Engineer: The target is an Rrf2 family transcriptional regulator from the Patescibacteria group, and the binder is a nanobody. Each chain is numbered sequentially.

Target sequence: MKEILKISSKTHHAVMMVSFLAGYKAKSATPTTLISKYLKLSQRYLEQVAKQLKKAGIIESYRGSAGGYRLKKKNVSMLDIIEAIEGPIKILHCVGGACNIRHKCPSKDIWPKMQKEITKSLSKIKIV

Starting nanobody: QVQLQESGGGLVQAGGSLRLSCAASRSIGGKELRNWYRQPPGMQRELVATIFDDGDTVYADSVKGRFTISRDRARNTVYLQMNSLKPEDTGVYYCNAFSFGLFGVPGKNYWGQGTQVTVSS

The predicted pose of the binder on its target:
């Protein structure tokens, strides 16, 4: 239950950052100071959020006076952001792993299907 | 649709002053941001100053203490007072107006055509 879907404050802030970048549409990069001031987040915290989004290929950073961040990935879903911050979604430990009563498990087909549908639904929610 | 018109650019000697204006044809509504960007020769646009809807401001480090952004809401106009100008302040200055959209409504983002500022040494 607790592991099915947990939206952290960091994931929420990541959605806000990506949404701002998409809406503002700077000609080059969006300045870090503008993002931090608009979202009311410190620059240090914003950089922590951005590091995970960069690692996932969602955004890229630029240095210098014209620097800041811009979107790298053309289409960004809620799933993309959740996985960038929280890691892959797992409903049950046995989804994708071995079940000790595999030939007799009465629910063996339900949980993988449910996880697939949840993942599919989150991928349809476009942030960008 | 909103149109932005910059004015007040020109040639000035180092140490001089200029005041840029950016008139919007109408309010863009919502909680707007008004920005000044500049594009130095051969470089990318960089943020110079921002004024938020609540009156807060942001300045690039290179212009703090020399430039002041202000707004006249009645005329839908923002200003950039540029004092103690340096040759490195040379570039095309663009104004920008932005308001973030609500509940799936796209934001509003408008750019002016730019005004040239040239600071001679």
């Amino acid at each position: 239950m607790k592991e099915i879907l947990k939206i952290s404050s960091k994931t929420h802030h990541a959605v806000m950052m990506v949404s701002f970048l998409a809406g503002y549409k700077a000609k080059s990069a969006t300045p870090t100071t503008l993002i931090s001031k608009y979202l009311k987040l410190s620059q240090r915290y914003l950089e922590q959020v951005a590091k995970q989004l960069k690692k996932a290929g969602i955004i890229e950073s630029y240095r210098g006076s014209a620097g800041g961040y811009r979107l790298k990935k053309k289409n960004v879903s809620m799933l993309d952001i959740i996985e960038a911050i929280e890691g892959p979604i797992k409903i049950l430990h046995c989804v994708g792993g071995a079940c000790n009563i595999r030939h007799k498990c009465p629910s063996k087909d339900i949980w993988p299907k449910m996880q697939k549908e949840i993942t599919k639904s989150l991928s349809k929610i476009k942030i960008v | 649709q909103v149109q932005l018109q910059e004015s007040g650019g020109g040639l000035v000697q180092a140490g001089g002053s200029l005041r840029l204006s950016c008139a919007a044809s109408r309010s863009i509504g919502g909680k707007e941001l008004r920005n000044w960007y500049r594009q130095p020769p051969g470089m990318q646009r960089e943020l110079v100053a921002t004024i938020f809807d609540d009156g807060d401001t942001v300045y690039a480090d290179s212009v703090k203490g020399r430039f002041t952004i202000s707004r006249d809401r009645a005329r839908n106009t923002v200003y950039l007072q540029m004092n103690s100008l340096k040759p490195e302040d040379t570039g095309v200055y663009y104004c920008n107006a932005f308001s973030f959209g609500l509940f799936g409504v796209p934001g509003k983002n408008y750019w002016g055509q730019g005004t040239q500022v040239t600071v001679s040494s």

Both the structures and the verdicts on binding here come from computed models and the scores of their interfaces, not from experiments.

The first step joins Phe52Ile in CDR2 + Leu102Phe in CDR3. How does the pair fare against the starting design?

Analyst: The pair is favored by the calculation and becomes the parent. Ile52 keeps Phe52's contacts with the target's Lys37 and Tyr38, while residue 102 has no steady target contact before or after. Nearby, the binder's Asp56 trades its salt bridge with Lys37 for one with Lys40, and Asp54 gains one with Lys40 too. That extra charge pairing may help, but the step doesn't show which mutation matters.

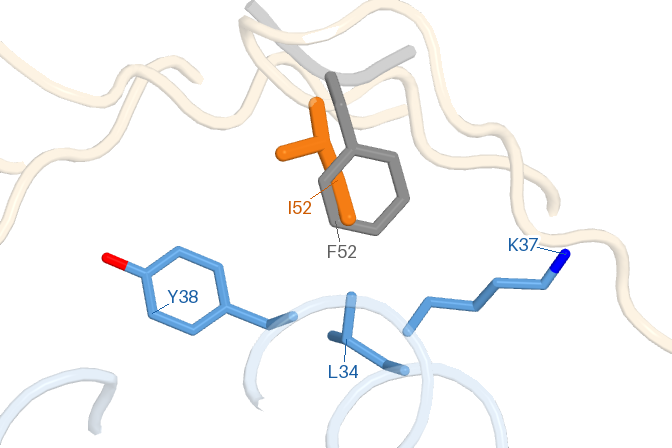
Close-up of Phe52Ile, with the old side chain gray, the new one orange and the target's Leu34, Lys37 and Tyr38 blue. The close-ups each come from a single predicted structure, whose polar contacts are dashed; the text counts only contacts that most of the models share.

Engineer: On that parent, what does Thr57Leu in CDR2 + Phe100Met in CDR3 do?

Analyst: It is favored by the calculation, so both mutations are carried forward. Residue 57 stays at the fringe, just grazing the target's Lys37. Met100 keeps Phe100's contacts with Phe20 and Tyr38, gives up Gly23, reaches Leu39 and adds a hydrogen bond from its own backbone to Tyr38. The binder's Lys31 also gains hydrogen bonds to Tyr38. A flexible, still greasy side chain at 100 plausibly suits this surface, though the two mutations aren't separated.

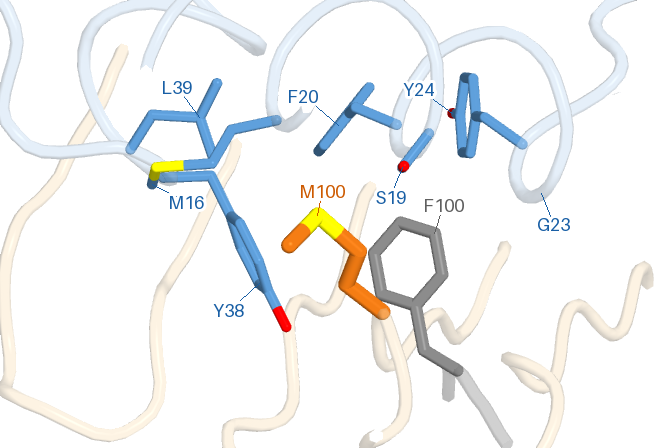
Close-up of Phe100Met beside the target's Met16, Ser19, Phe20, Gly23, Tyr24, Tyr38 and Leu39.

Engineer: Now three at once: Lys31Trp in CDR1 + Ile52Thr + Phe98Leu in CDR3. What happens?

Analyst: This is strongly disfavored by the calculation, and the parent stays. In the parent, Lys31 hydrogen-bonds to the target's Tyr38, Ile52 rests against Lys37 and Tyr38, and Phe98 touches Phe20, Gly23, Tyr24 and Tyr38. The variant's predicted placement is too uncertain to compare contacts. Threonine is more polar than isoleucine and leucine has no aromatic ring, so greasy contact may be lost, but no single mutation can be blamed.

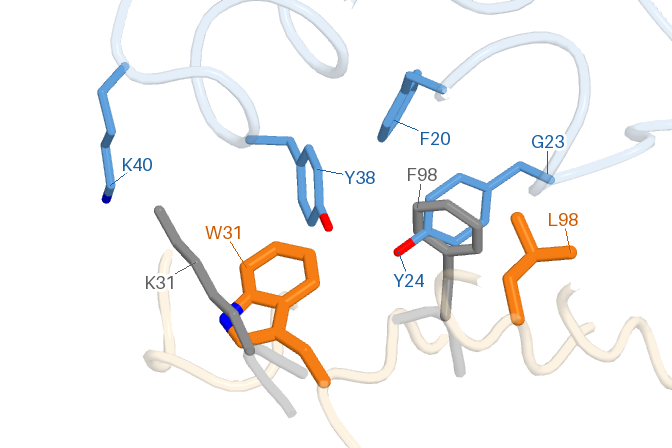
Close-up of Phe98Leu and Lys31Trp with the target's Phe20, Gly23, Tyr24, Tyr38 and Lys40.

Engineer: And Lys31Gly + Ile52Val + Asp56Met, the last also in CDR2?

Analyst: Disfavored by the calculation; the parent is unchanged. Gly31 only grazes the target's Tyr38, and Val52 has no steady contact where Ile52 touched Lys37 and Tyr38. Met56 lies against Lys37 but cannot keep Asp56's salt bridge with Lys40. The smaller residues at 31 and 52 probably cover the target less well, though the three effects are mixed.

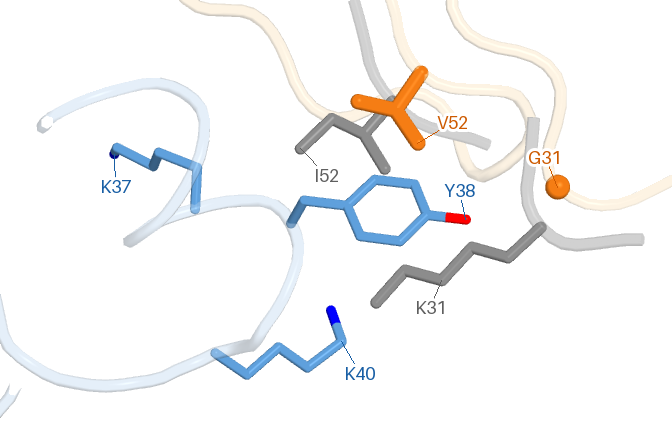
Close-up of Lys31Gly and Ile52Val with the target's Lys37, Tyr38 and Lys40.

Engineer: What about Lys31Met + Phe98Leu?

Analyst: The pair is strongly disfavored by the calculation, so the parent stands. Met31 still touches the target's Tyr38 but loses both of Lys31's hydrogen bonds to it. Leu98 keeps Phe20 and Tyr24 while losing Gly23 and Tyr38, and the binder's Asn96 lets go of Tyr24. Leucine's lack of an aromatic ring is a likely contributor, not a proven one.

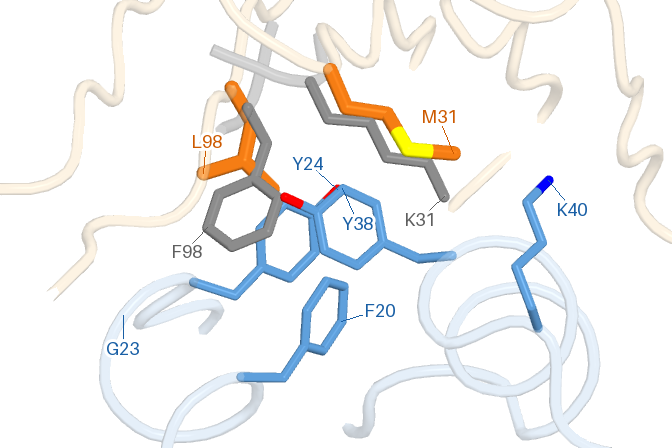
Close-up of Phe98Leu and Lys31Met with the target's Phe20, Gly23, Tyr24, Tyr38 and Lys40.

Engineer: Does Leu57Tyr + Phe98Ile change the picture?

Analyst: It too is strongly disfavored by the calculation, and the parent remains. Tyr57 grazes the target's Lys37 much as Leu57 did. Ile98 keeps only Tyr24 of Phe98's four neighbors, and Asn96 loses its hydrogen bond to Tyr24. The contacts point towards the missing ring at 98, although Tyr57 may contribute.

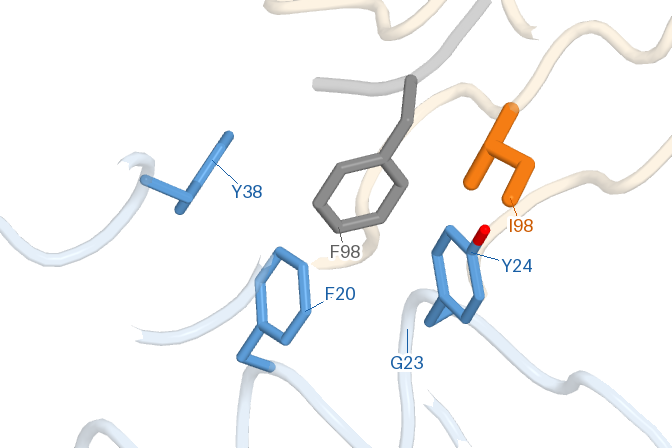
Close-up of Phe98Ile with the target's Phe20, Gly23, Tyr24 and Tyr38.

Engineer: Then a single mutation, Glu32Asp in CDR1?

Analyst: It is neither favored nor disfavored by the calculation, so the parent is kept. Residue 32 has no steady target contact in either form, and the negative charge is retained. Small shifts elsewhere roughly offset each other: the binder's Leu33 reaches the target's Phe20, while Met100 gains Ser19 but loses Leu39 and its hydrogen bond to Tyr38.

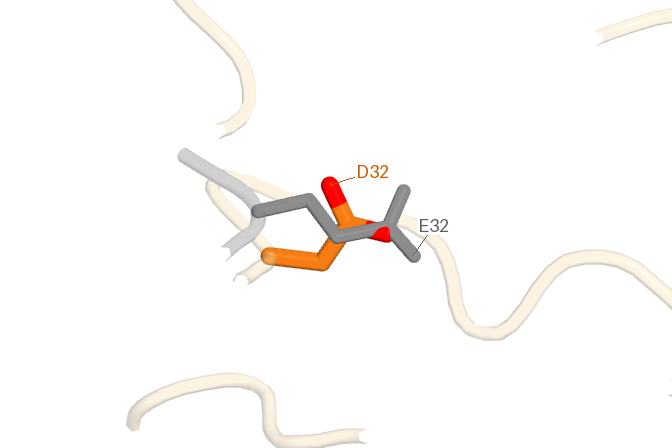
Close-up of Glu32Asp, with no target residue close enough to be drawn.

Engineer: How does Asp56Asn + Asn109Arg, in CDR2 and CDR3, compare with the parent?

Analyst: Disfavored by the calculation; neither mutation is carried forward. Asn56 touches the target's Lys37 but gives up the salt bridge with Lys40. Arg109 keeps the hydrogen bond to Tyr24's backbone and spreads onto Lys25, while the binder's Asn96 loses Tyr24 altogether. Placing a positive arginine beside a positive lysine is a plausible cost, but the pair leaves this unproven.

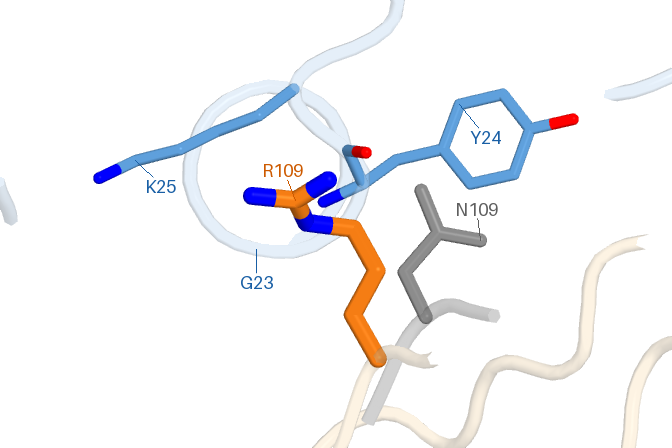
Close-up of Asn109Arg with the target's Gly23, Tyr24 and Lys25.

Engineer: What does Gly107Ser in CDR3 do by itself?

Analyst: This mutation is favored by the calculation, and Ser107 joins the parent. Gly107 had no steady target contact; Ser107 rests against the target's Gly23. A small side chain probably fills space there, and since nothing else changes, the predicted gain belongs to this mutation.

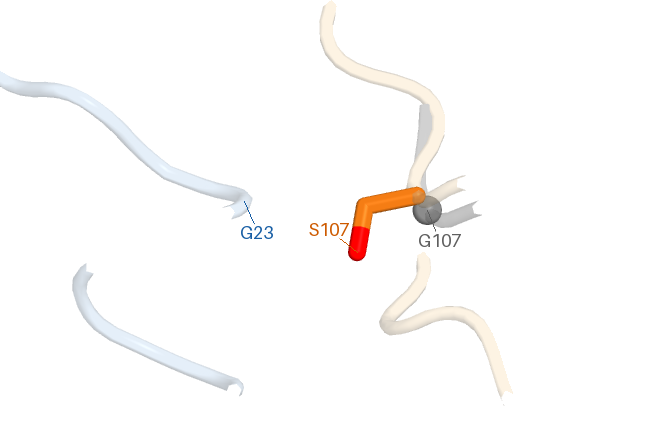
Close-up of Gly107Ser with the target's Gly23.

Engineer: And Asn35Asp in CDR1, again alone?

Analyst: The calculation neither favors nor disfavors it, so Asn35 stays. Asp35 keeps the hydrogen bond to the target's Tyr24 and touches it more closely, but the binder's Asn96 loses its contacts with that same tyrosine. Both side chains are polar and similar in size, which fits the even result.

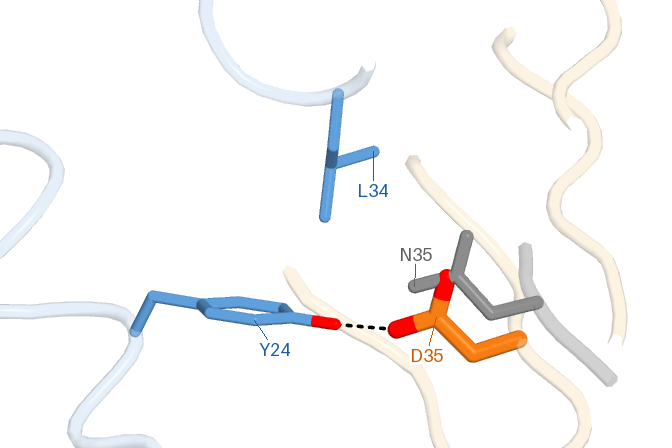
Close-up of Asn35Asp with the target's Tyr24 and Leu34.

Engineer: Next, Asp54Ser in CDR2 + Ser107Ala. Which way does that go?

Analyst: It is disfavored by the calculation, leaving the parent as it was. Ser54 has no steady contact where Asp54 formed a salt bridge with the target's Lys40. Ala107 now merely brushes Gly23, and Asn96 no longer rests against Tyr24. Losing the negative charge near Lys40 may matter, but Ala107 came along with it.

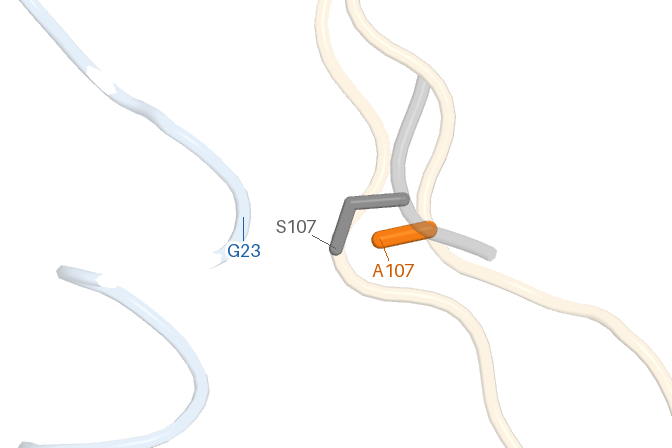
Close-up of Ser107Ala with the target's Gly23.

Engineer: How about Asp56Gly + Phe98Leu?

Analyst: The calculation strongly disfavors this pair, and the parent holds. Gly56 lacks the side chain that made a salt bridge with the target's Lys40. Leu98 retains Tyr24 but not Phe20 or Gly23, and Lys31 loses all its contacts with Tyr38. As before, a missing aromatic ring at 98 is a reasonable suspect, with Gly56 as a possible accomplice.

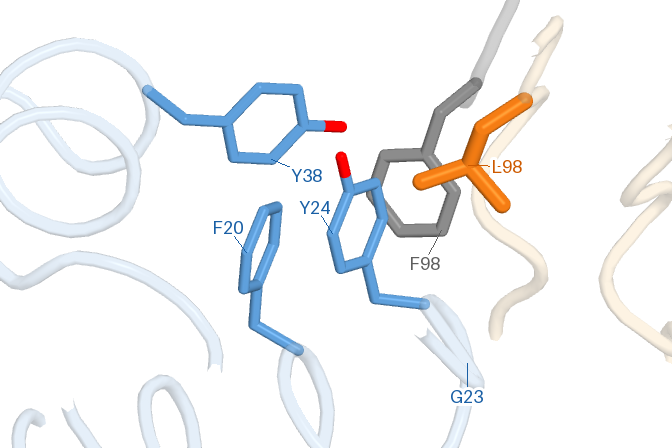
Close-up of Phe98Leu with the target's Phe20, Gly23, Tyr24 and Tyr38.

Engineer: Does Ile52Leu + Asp56Trp do anything for CDR2?

Analyst: Disfavored by the calculation, so neither is kept. Leu52 holds the target's Tyr38 but drops Lys37. Trp56 covers Lys37 in place of Asp56's salt bridge with Lys40. Leucine's different shape may fit less well at 52, but the contacts alone don't settle which mutation costs more.

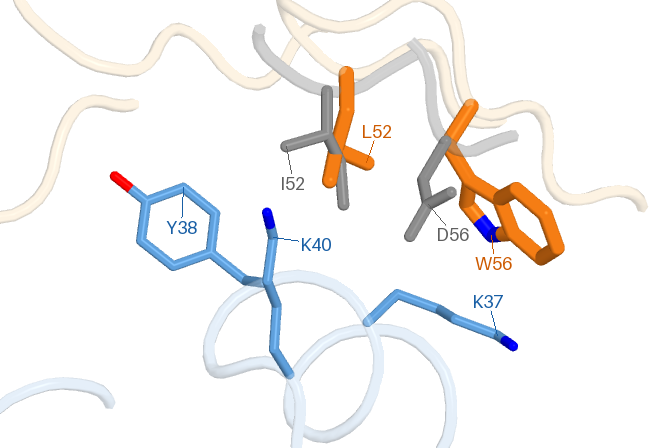
Close-up of Ile52Leu and Asp56Trp with the target's Lys37, Tyr38 and Lys40.

Engineer: What of Asp53Asn in CDR2 + Gly101Asp + Val105Leu in CDR3?

Analyst: The set is disfavored by the calculation, and the parent stays. None of the three positions has a steady target contact before or after. Yet the binder's Asn96 no longer rests against the target's Tyr24, Met100 loses Leu39 and Ser107 loses Gly23. The effect may be indirect; the contacts don't explain its cause.

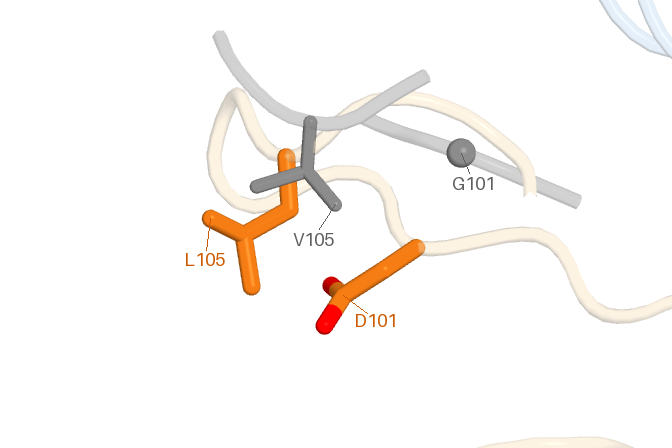
Close-up of Val105Leu and Gly101Asp, with no target residue close enough to be drawn.

Engineer: What if Asp56Thr is made alone?

Analyst: It is neither favored nor disfavored by the calculation, and Asp56 remains in the parent. Thr56 gives up the salt bridge with the target's Lys40 and touches Lys37 instead. That contact may compensate, so losing this charge need not be costly. The earlier combinations that changed 56 can't be explained by the lost salt bridge alone.

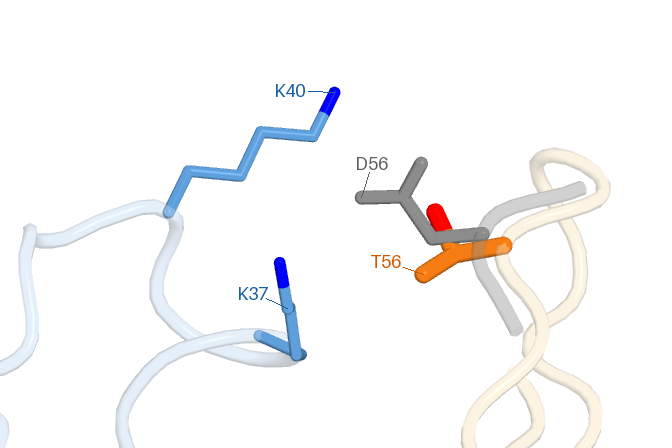
Close-up of Asp56Thr with the target's Lys37 and Lys40.

Engineer: Now Ile52Phe + Asn96Tyr + Ser107Ala, one in CDR2 and two in CDR3. How do they do?

Analyst: Together they are favored by the calculation, and all three enter the parent. Phe52 touches the target's Leu34 as well as Lys37 and Tyr38. Tyr96 still rests against Tyr24 and hydrogen-bonds to its backbone, and Ala107 keeps Gly23. Lys31's contacts with Tyr38 disappear. Larger aromatic side chains at 52 and 96 plausibly cover more of the target, though the credit can't be divided.

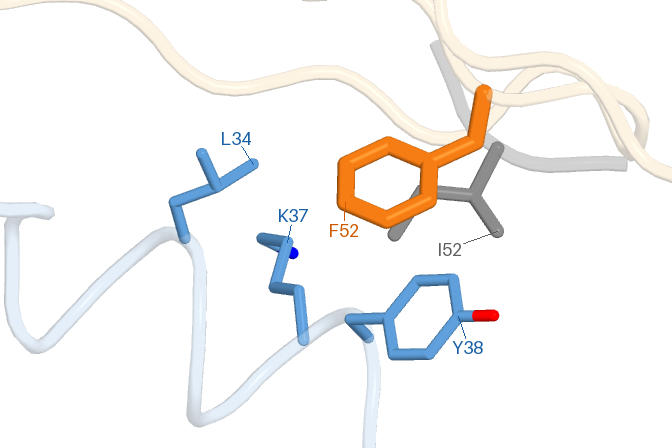
Close-up of Ile52Phe with the target's Leu34, Lys37 and Tyr38.

Engineer: With phenylalanine back at 52, what does Leu33Arg in CDR1 + Phe52Tyr do?

Analyst: The pair is strongly disfavored by the calculation and is not kept. In the parent, Leu33 touches the target's Tyr38, and Phe52 covers Leu34, Lys37 and Tyr38. The variant has no reliable predicted placement, so its contacts can't be read. Putting a charged arginine in place of greasy Leu33 is a likely problem, but Tyr52 is not cleared.

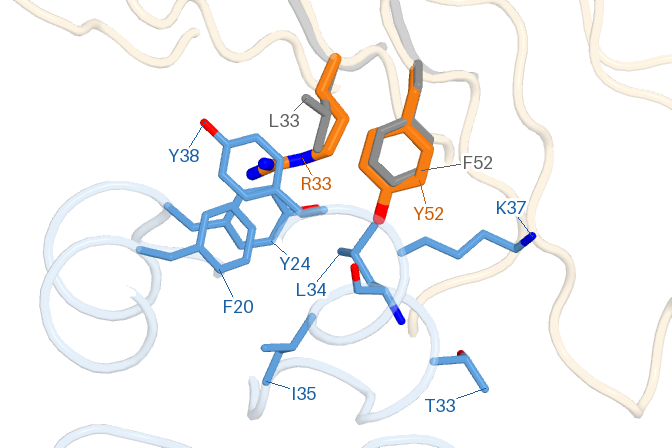
Close-up of Leu33Arg and Phe52Tyr, the variant laid onto the earlier design's pose, with the target's Phe20, Tyr24, Thr33, Leu34, Ile35, Lys37 and Tyr38.

Engineer: And Phe52Ile + Asp56Ser?

Analyst: Disfavored by the calculation; the parent keeps Phe52 and Asp56. Ile52 loses the target's Leu34, and Ser56 touches Lys37 without the salt bridge Asp56 now makes there. Lys31 regains Tyr38, but the binder's Glu46 loses Ser65 and Ala66. The smaller Ile52 probably covers less, though Ser56 changes alongside it.

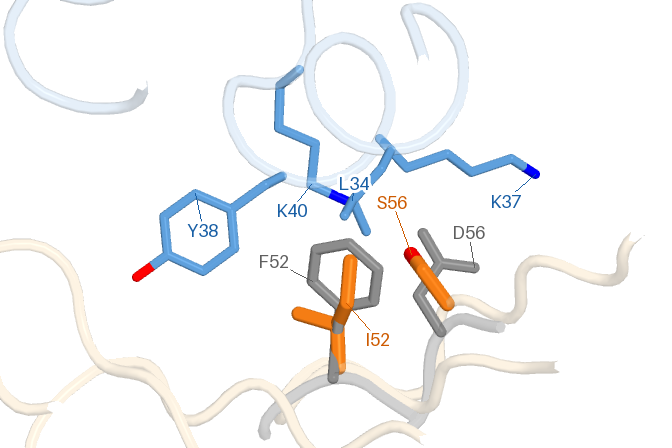
Close-up of Phe52Ile and Asp56Ser with the target's Leu34, Lys37, Tyr38 and Lys40.

Engineer: Which design is the overall best, then?

Analyst: The parent that came out of the Ile52Phe + Asn96Tyr + Ser107Ala step. It is strongly favored over the start by the calculation, with a confident predicted interface. It differs from the start by Thr57Leu, Asn96Tyr, Phe100Met, Leu102Phe and Gly107Ala; position 52 is phenylalanine again.

Final nanobody: QVQLQESGGGLVQAGGSLRLSCAASRSIGGKELRNWYRQPPGMQRELVATIFDDGDLVYADSVKGRFTISRDRARNTVYLQMNSLKPEDTGVYYCYAFSMGFFGVPAKNYWGQGTQVTVSS

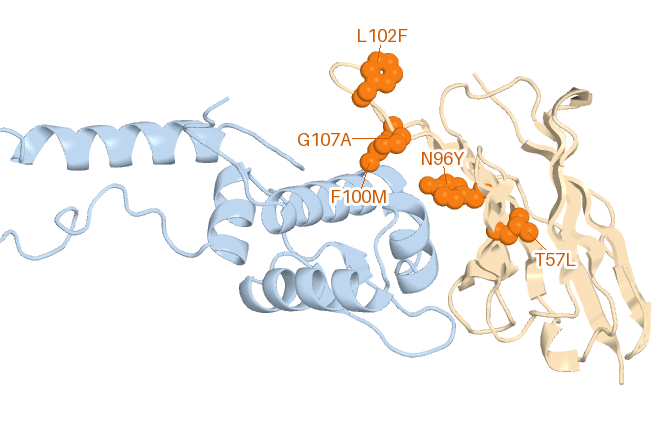
The whole final complex, target pale blue and binder pale orange, with side chains that differ from the start shown as orange spheres.

Engineer: So what does this target want from a binder?

Analyst: The predictions favor a greasy, partly aromatic core with polar contacts around it. Phe98 is the clearest anchor, set against the target's Phe20, Gly23 and Tyr24: every step replacing it with leucine or isoleucine is strongly disfavored, though always with a companion mutation. Position 52 wants a greasy side chain over Leu34, Lys37 and Tyr38. Phenylalanine and isoleucine each appear in favored steps, so the better choice depends on the surroundings. Leu33 is best left greasy against Tyr38.

Around Tyr24, polar Asn35 and Asn109 and the aromatic, hydrogen-bonding Tyr96 serve well. Position 107 favors a small side chain against Gly23: serine beats glycine on its own, and alanine works within a favored combination.

Near Lys37 and Lys40, acids are sensible. Asp54 seems worth keeping, on the evidence of one mixed step, while Asp56 is more negotiable, since threonine alone does equally well. Lys31 remains unresolved, because its contacts vanish in the best design.

What to avoid is losing the ring at 98, placing polar threonine at 52, or adding arginine at 33 or 109, with the caution that all of these were tested only in combinations. Positions without target contact aren't automatically free to change either, as the step at 53, 101 and 105 shows.